The target is a dehydratase from Planctomycetota, and its sequence, possibly one domain of the full protein, is: MTGPLHFEDLNVGDRWVSLGRTITETDIVNFAGMTGDFDPLHVDHEYAKQTPFGKPIAHGLLGLSLVAGLASQNPCIRTIAFLRIDGWEFHKPIYVGDTVYAETEVTAKEARGNRSGKVTWRRRLVDAAGHVLQSGTFETLVAVARAARKPADPVQSAEAAAYPAASTPMADRRIA
The binder is a minibinder of 64 residues, and its starting sequence is: MLTEQEKKQLEFEKEQQKFYEEFKEKYGDKIVPDLTEEQYEGFEKRLQKMKELAYELGVPNPFF

Predicted starting complex, target first:
Amino acid sequence: MTGPLHFEDLNVGDRWVSLGRTITETDIVNFAGMTGDFDPLHVDHEYAKQTPFGKPIAHGLLGLSLVAGLASQNPCIRTIAFLRIDGWEFHKPIYVGDTVYAETEVTAKEARGNRSGKVTWRRRLVDAAGHVLQSGTFETLVAVARAARKPADPVQSAEAAAYPAASTPMADRRIA
Amino acid sequence: MLTEQEKKQLEFEKEQQKFYEEFKEKYGDKIVPDLTEEQYEGFEKRLQKMKELAYELGVPNPFF
């Protein structure tokens, strides 16, 4: 049994890929209802078929929301706060029936005292064929383990091999 | 009778209709998933220009 990773468990270059999520029409309709964005491109099949997209597409922000949700499950991180999303780009549409994955890579870490540190993550939303659908940067505040109760605890390194198979790095999954 | 915002919205909708018609003229009954990578790159550039036009006119961007 592995618990959540803490700040000192992370190393620049660590990578993960989430479990897949197949997008349903229910997902899109629920997101429209939650946000109030009922633009016909998302919810009107007769309208959408007259556009280059041909079928309704998911909201771009639904895709971004899925990255956050999927990445929260693999790896499981002791996150204190969600600080920033930066440089987010929407490359390709998402259709009903697409299966998507969140890729996560640690690109920077900065200690913020003895209780936490800021971690910068490169994140991508990818499909089953490996196309990048969306990409950008997240920043989170991540807890330091309870090192204050131990003298001079060393910084621990997080290794992908300690995770269940579902946490296998994206490169391993792409080979399959 | 049209407000300035309504005039800008109509201008955008006219350009949006041209964008849709150009796509159909070029690709017929194909849709975005049917495009090759090269064709998609061309489509993406045109789509980006439509997003920029919405921004320049100050109208809602319907594409995301």

The site is built from several target loops with helix residues beside them. One loop presents Thr51, Pro52, Phe53 and Gly54, a mostly nonpolar stretch. Another presents His91, Lys92, Pro93 and Tyr95, which mixes rings with a positive charge. The starting binder meets the first loop with Tyr20 and Phe23 from its first helix, Ile31 and Val32 from the loop between its helices, and Phe43 and Leu47 from its second helix. Tyr20 also hydrogen-bonds to the target's Tyr47. Against the second loop it sets Pro33 on Tyr95, Glu37 in a salt bridge with Lys92, and Tyr40, whose side chain hydrogen-bonds to the backbone of His91 while resting on Lys92 and Pro93. Structures and shifts in binding alike are computed here, not measured. Each trial is compared with the reference, meaning the best design up to that point.

Trial 1 combines F23W and I31Y. In the reference, Phe23 lies against the target's Pro52, and Ile31 sits in the interhelical loop against Gly54. Annotation for the binder: F23W with I31Y is predicted to make it bind the target worse. The model does not settle on a placement for either new side chain, so their contacts are unknown. Both replacements add size, and the likely reason is that the surface around Pro52 and Gly54 has little room for it, though the pair cannot say which residue matters more. The reference stays as it was.

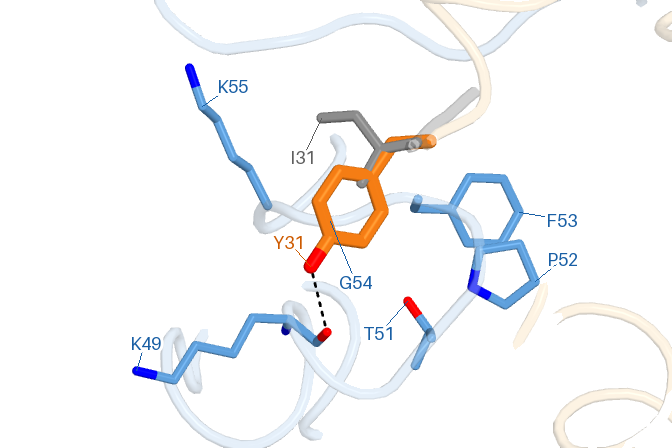
Close-up of I31Y, with the old side chain in gray, the new one in orange and target residues including Thr51, Pro52, Phe53 and Gly54 in blue. Each close-up shows one of several predicted models, with close polar atoms joined by dashes; the description keeps to bonds found in a majority of the models.

Trial 2 combines Y20T and V32I. Tyr20, on the first helix, packs on the target's Thr51 and Pro52 and hydrogen-bonds to Tyr47. Val32, in the loop, packs on Pro52 and Phe53, and its backbone hydrogen-bonds with the backbone of Pro52. Flagging Y20T with V32I: predicted to be looser than the reference. Neither new residue is placed with confidence. Threonine has no aromatic ring to lay on Thr51 and Pro52, which may explain the loss, but the added bulk of isoleucine could contribute too. Neither replacement is kept.

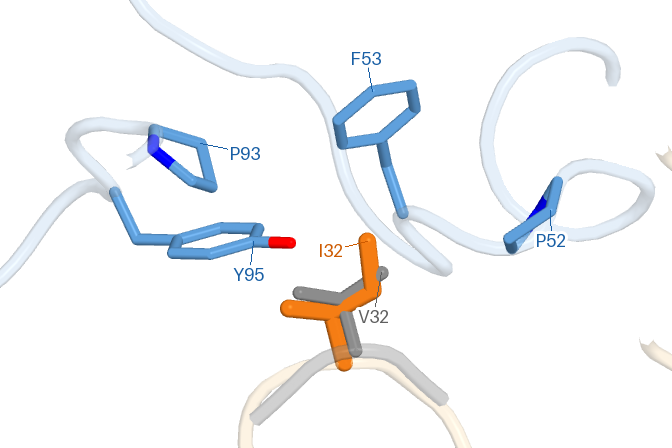
Close-up of V32I, with the target's Pro52, Phe53, Pro93 and Tyr95.

Trial 3 puts V32I beside a different partner, F63S. Val32 has the contacts just described, while Phe63, near the binder's C-terminus, comes only lightly against the target's Leu41 and Phe53. In this model, V32I with F63S appears to leave the binder worse at binding the target. Again no reliable position emerges for either side chain. Serine is small and polar where phenylalanine offered a nonpolar ring to nonpolar neighbors, a plausible cost. V32I has now been tried in two pairs with the same result, which casts some suspicion on it without isolating it. The reference does not change.

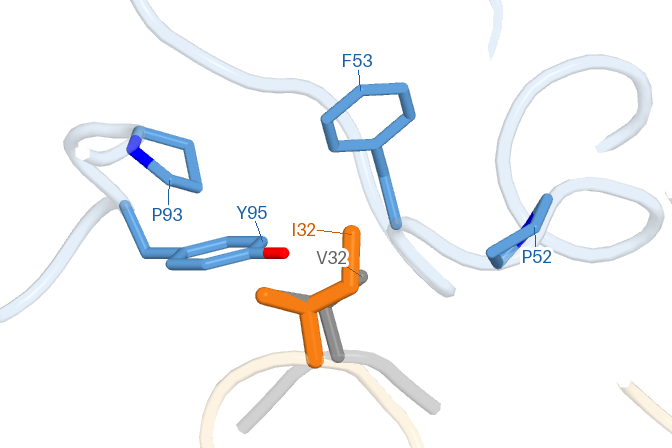
Close-up of V32I, here tried alongside F63S, with the target's Pro52, Phe53, Pro93 and Tyr95.

Trial 4 combines I31T and P33L. Ile31 packs on the target's Gly54, and Pro33, two residues along the same loop, packs on Tyr95. In silico, I31T with P33L should raise affinity for the target. Thr31 now meets Phe53 as well as Gly54, and Leu33 keeps the contact with Tyr95. Elsewhere, Phe64 gains a backbone-to-backbone hydrogen bond with Gly60 and packs on Phe90, while Tyr40 lets go of Pro93. The broader contact at Phe53 and at the binder's C-terminus probably helps, but the two replacements share the credit. Both are carried forward into a new reference.

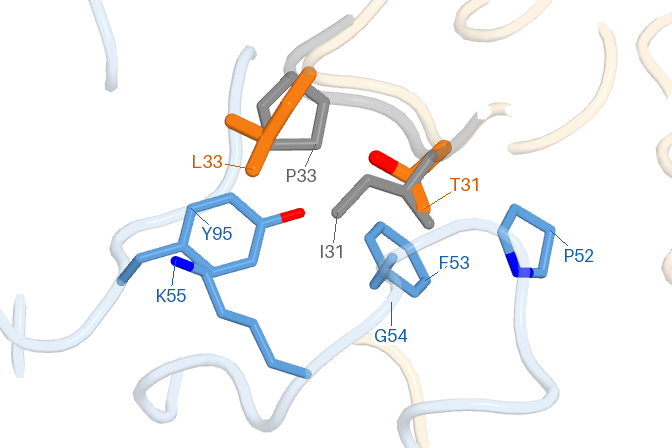
Close-up of I31T and P33L, with the target's Pro52, Phe53, Gly54, Lys55 and Tyr95.

Trial 5 makes one replacement, L33Y. Leu33 is the residue that packs on the target's Tyr95. Annotation for the binder: L33Y is predicted to make it bind the target much worse. The new tyrosine has no dependable pose, so the contacts cannot show why. It is larger than leucine and carries a polar hydroxyl, and either could be poorly accommodated beside Tyr95. Leu33 stays.

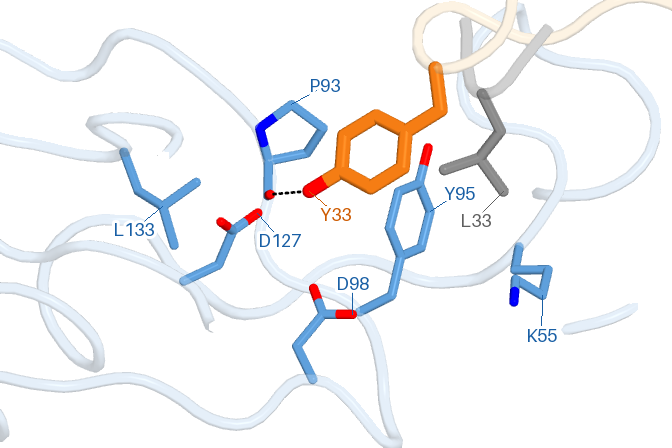
Close-up of L33Y, with target residues including Lys55, Pro93 and Tyr95.

Trial 6 is T31F alone. Thr31 packs on the target's Phe53 and Gly54. Flagging T31F: predicted to be far looser than the reference. The position of the new ring is left uncertain. Since this is a single replacement, the loss belongs to position 31, and the likeliest reason is size: phenylalanine is much bulkier than threonine. Thr31 is retained.

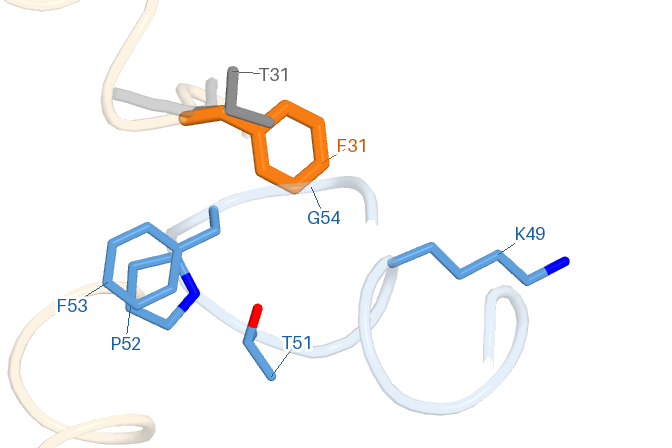
Close-up of T31F, with the target's Lys49, Thr51, Pro52, Phe53 and Gly54.

Trial 7 combines Y40I and F64Y. Tyr40, on the second helix, hydrogen-bonds through its side chain to the backbone of the target's His91 and packs on Lys92. Phe64, the last residue, packs on Phe90, and its backbone hydrogen-bonds to His42 and to the backbone of Gly60. In this model, Y40I with F64Y appears to leave the binder far worse at binding the target. No trustworthy pose supports either new residue. Isoleucine's side chain cannot hydrogen-bond, so the link to His91 would be lost, which is a reasonable suspect, although F64Y is not cleared by this trial. Both replacements are dropped.

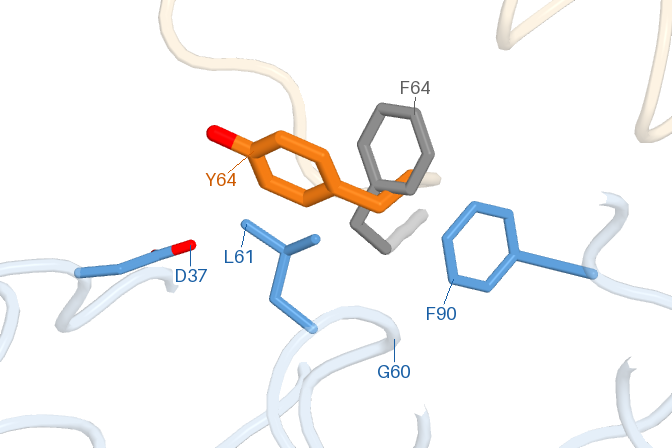
Close-up of F64Y laid onto the earlier design's pose, with the target's Asp37, Gly60, Leu61 and Phe90.

Trial 8 combines E44P and F64L. Glu44, one helical turn beyond Tyr40, comes only slightly near the target's Phe90 and His91. Phe64 has the contacts given in the previous trial. In silico, E44P with F64L should not noticeably alter affinity for the target. Pro44 stays just within reach of His91. Leu64 keeps the backbone pairing with Gly60 but loses the bond to His42 and the packing on Phe90. That the result holds level suggests those lost contacts are worth little here, or that the two replacements offset each other. The reference stands.

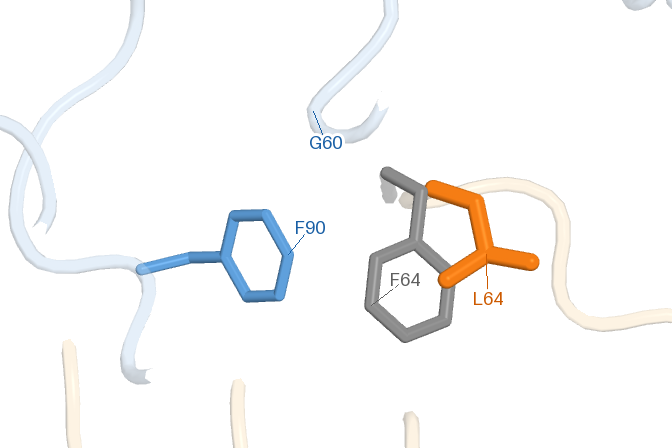
Close-up of F64L, with the target's Gly60 and Phe90.

Trial 9 tests F64W on its own. Phe64 is still the residue that packs on the target's Phe90 and bonds through its backbone to His42 and Gly60. Annotation for the binder: F64W is predicted to make it bind the target about as well as before. Trp64 keeps the backbone bond with Gly60, gives up the one to His42, and packs on Leu61 instead of Phe90. One nonpolar contact seems to stand in for another. The replacement is not adopted.

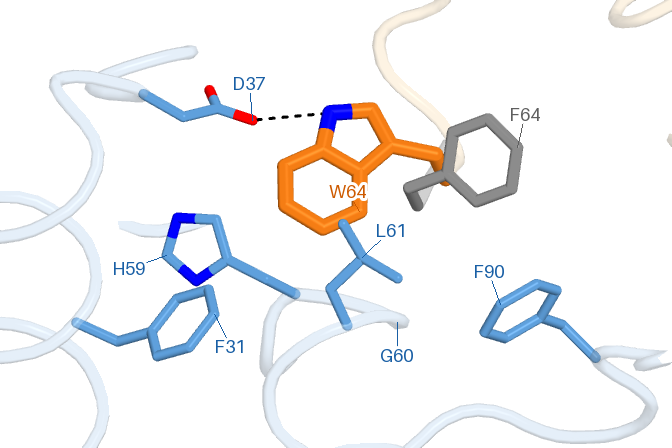
Close-up of F64W, with target residues including His59, Gly60, Leu61 and Phe90.

Trial 10 combines F23N and F63L. Phe23 packs on the target's Pro52, and Phe63 in this reference packs on Leu41 and Phe53. Flagging F23N with F63L: predicted to be far looser than the reference. The model commits to no placement for either. Asparagine is polar and would suit Pro52 less well than a phenylalanine ring, a likely part of the loss, but the share owed to F63L is unknown. Both phenylalanines remain.

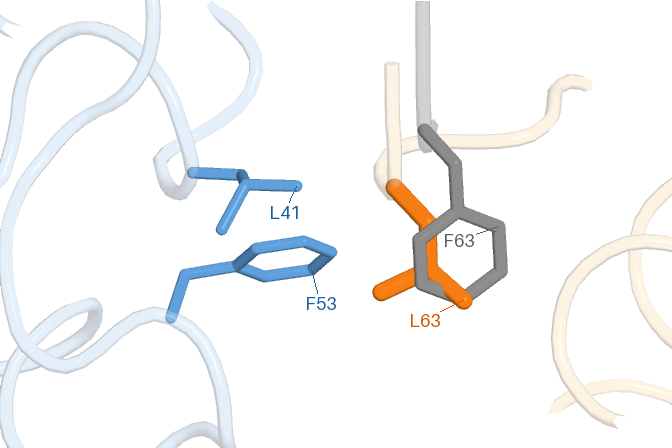
Close-up of F63L laid onto the earlier design's pose, with the target's Leu41 and Phe53.

Trial 11 combines Y20L and E52L. Tyr20 packs on the target's Thr51 and Pro52; Glu52, far along the second helix, has no lasting contact with the target. In this model, Y20L with E52L appears to leave the binder far worse at binding the target. The new side chains cannot be located with any assurance. Because Glu52 touches nothing, the loss of Tyr20's aromatic ring is the more natural suspect, though the trial does not separate the two. Tyr20 and Glu52 are kept.

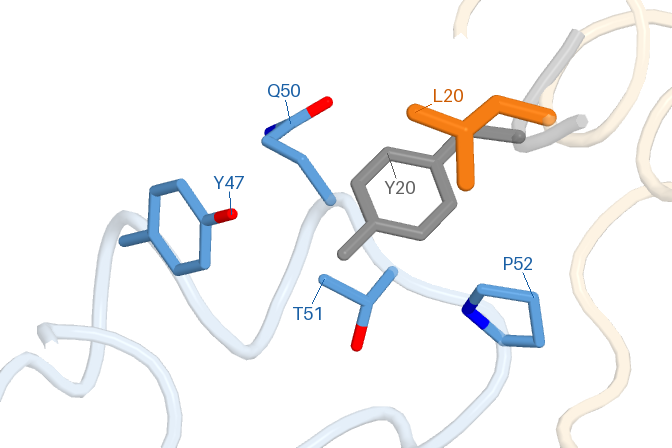
Close-up of Y20L, with the target's Tyr47, Gln50, Thr51 and Pro52.

Trial 12 is V32F alone. Val32 packs on the target's Pro52 and Phe53 and pairs backbone to backbone with Pro52. In silico, V32F should lower affinity for the target by a large margin. Where the new ring goes is unresolved. With no partner to share the blame, the loss is tied to position 32, and the simplest reading is that phenylalanine is too large for the space valine fills. Val32 is retained.

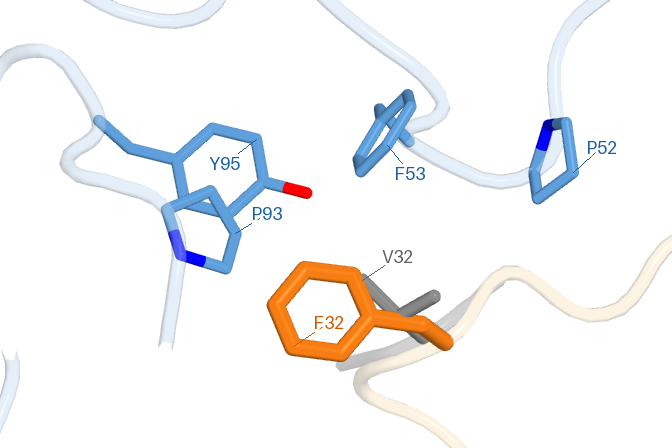
Close-up of V32F, with the target's Pro52, Phe53, Pro93 and Tyr95.

Trial 13 is E44K alone. Glu44 makes only faint contact with the target's Phe90 and His91. Annotation for the binder: E44K is predicted to make it bind the target better. Lys44 hydrogen-bonds to His91 and packs on it, so a residue that did little at the edge of the interface now takes part. That new polar contact is the probable reason. E44K is carried forward, and the design containing it becomes the reference.

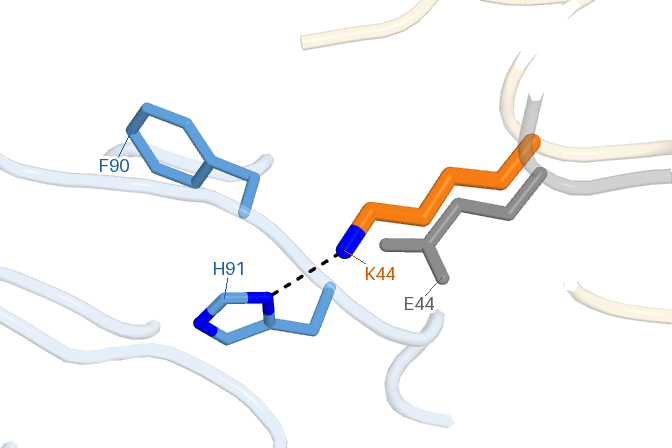
Close-up of E44K, with the target's Phe90 and His91.

Trial 14 combines T31I and L33P, which returns both loop positions to their starting residues. Thr31 packs on the target's Phe53 and Gly54, and Leu33 on Tyr95. Flagging T31I with L33P: predicted to be looser than the reference. Ile31 still meets Phe53 and Gly54, and Pro33 still meets Tyr95, so the contacts do not explain the drop. The result does agree with trial 4, where the opposite exchange was predicted to help. Thr31 and Leu33 stay.

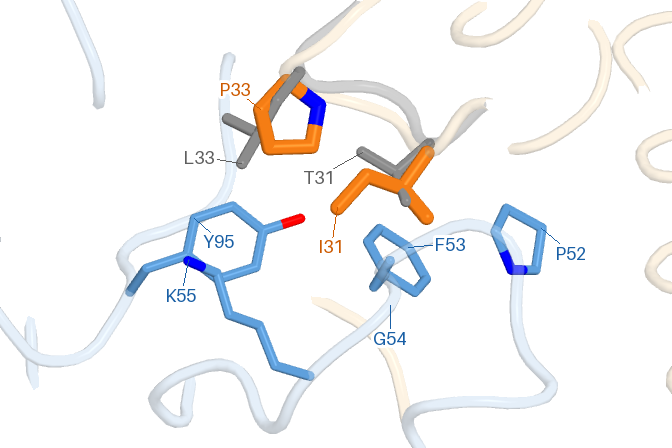
Close-up of T31I and L33P, with the target's Pro52, Phe53, Gly54, Lys55 and Tyr95.

Trial 15 combines Q16L and F64D. Gln16, on the first helix, only grazes the target's Tyr47, and Phe64 in this reference packs on Leu61. In this model, Q16L with F64D appears to leave the binder better at binding the target. Leu16 still makes no more than slight contact with Tyr47. Asp64 pairs through its backbone with the backbones of Gly60 and Leu61 and packs on Phe90. The added backbone bonding is a plausible source of the gain, but Q16L was never tested apart from it. Both replacements are carried forward in the new reference.

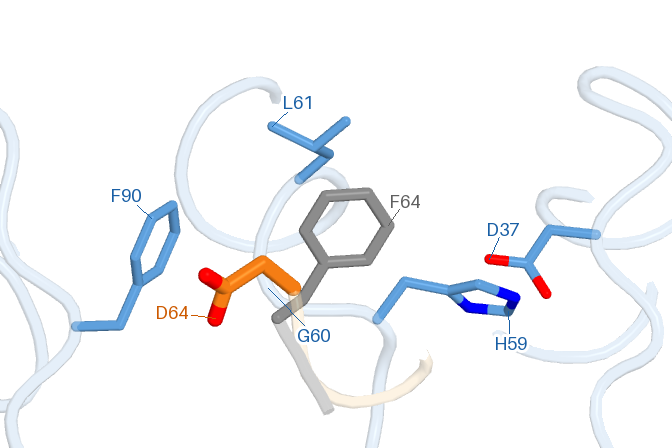
Close-up of F64D, with target residues including His59, Gly60, Leu61 and Phe90.

Trial 16 combines Q17E and L57K. Neither Gln17 on the first helix nor Leu57 on the second has a lasting contact with the target. In silico, Q17E with L57K should leave affinity for the target much as it was. Glu17 and Lys57 remain clear of the target too, which fits the result. Leu47 now packs on Phe53, without a visible benefit in the prediction. The reference is unchanged.

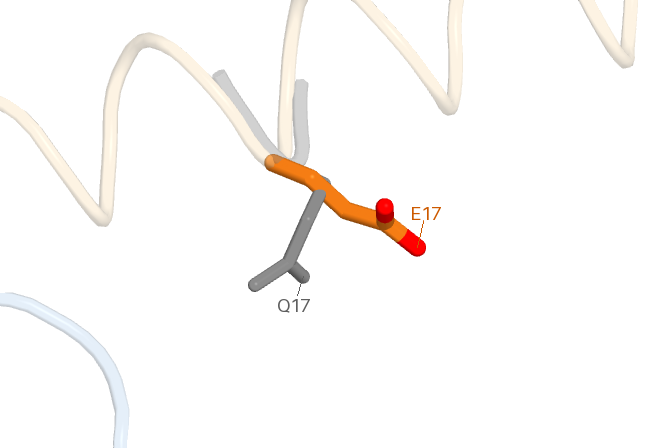
Close-up of Q17E, where no target residue is close enough to be drawn.

Trial 17 combines Y20T and T31R. Tyr20 packs on the target's Thr51 and Pro52, and Thr31 on Phe53 and Gly54. Annotation for the binder: Y20T with T31R is predicted to make it bind the target much worse. Thr20 is left with marginal contact at Gln50 and Pro52. Arg31 hydrogen-bonds to the backbone of Lys49 and Thr51 and still packs on Gly54, but loses Phe53, which Leu47 now touches instead. The new hydrogen bonds evidently do not make up for what the pair gives away, perhaps the tyrosine ring above all. Both replacements are set aside.

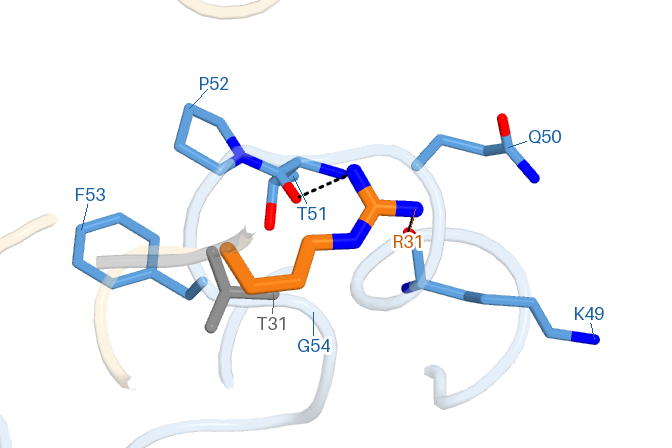
Close-up of T31R, with target residues including Lys49, Thr51, Pro52, Phe53 and Gly54.

Trial 18 is Q9H alone. Gln9, near the start of the first helix, has no lasting contact with the target. Flagging Q9H: predicted to be practically indistinguishable from the reference. His9 does not reach the target either, so little change would be expected. Gln9 stays.

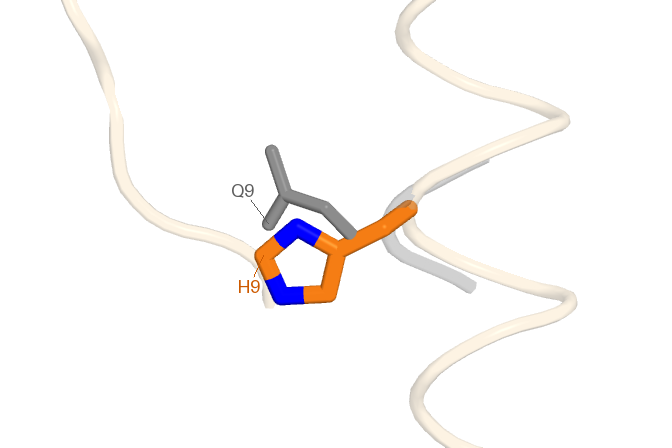
Close-up of Q9H, where no target residue is close enough to be drawn.

Trial 19 combines K7R and D29E. Lys7, on the first helix, and Asp29, in the loop, both lie away from the target. In this model, K7R with D29E appears to leave the binder about as good at binding the target as before. Arg7 and Glu29 make no lasting contact, and each keeps the charge of the residue it replaces. Neither is adopted.

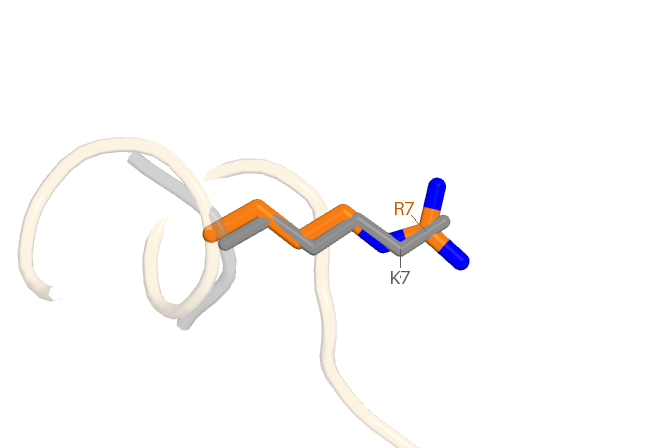
Close-up of K7R, where no target residue is close enough to be drawn.

The best design overall is therefore the one from trial 15, which carries Q16L, I31T, P33L, E44K and F64D and is predicted to bind far better than the start: MLTEQEKKQLEFEKELQKFYEEFKEKYGDKTVLDLTEEQYEGFKKRLQKMKELAYELGVPNPFD

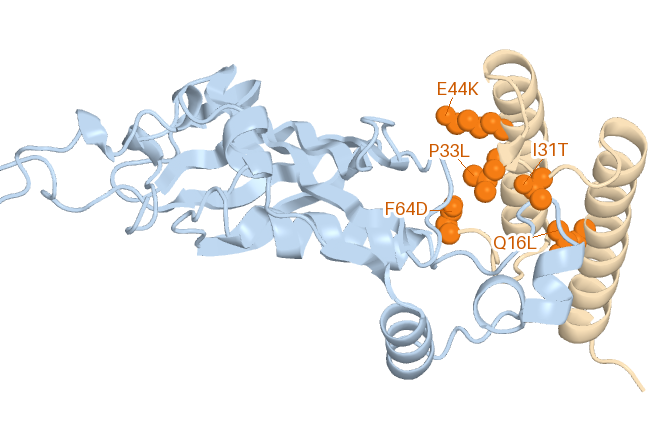
The whole final complex, with the target in pale blue, the binder in pale orange and the side chains that differ from the start as orange spheres.

What this target wants, as far as the predictions go, is a close nonpolar fit against Thr51, Pro52, Phe53 and Gly54, with polar contacts at His91 and Lys92. The binder's loop from 31 to 33 is the most exacting part. The predictions favor threonine at 31, valine at 32 and leucine at 33, and the single replacements T31F, V32F and L33Y all argue against large aromatic side chains there. Isoleucine at 32, arginine at 31 and a return to isoleucine and proline at 31 and 33 also fared badly, but only in pairs.

On the first helix, the predictions favor tyrosine at 20 and phenylalanine at 23. Threonine and leucine at 20, and tryptophan and asparagine at 23, appear only in losing pairs, so the case for these aromatic residues is consistent rather than proven. The same caution applies to Phe63 against Leu41 and Phe53, and to Tyr40, whose hydrogen bond to the backbone of His91 looks worth keeping.

Lysine at 44 has the clearest support of any gain, since it was tested alone and brings a hydrogen bond to His91. Position 64 is more forgiving: leucine and tryptophan there cost nothing noticeable, and aspartate came with a gain shared with Q16L. The backbone bond to Gly60 recurs among the variants that held up. Glu37, with its salt bridge to Lys92, and Phe43, against Pro52 and Phe53, were never varied, and their contacts are reason to leave them alone. Positions 7, 9, 17, 29 and 57 face away from the target, and the replacements tried there changed little, so the predictions favor spending effort on the contact residues instead.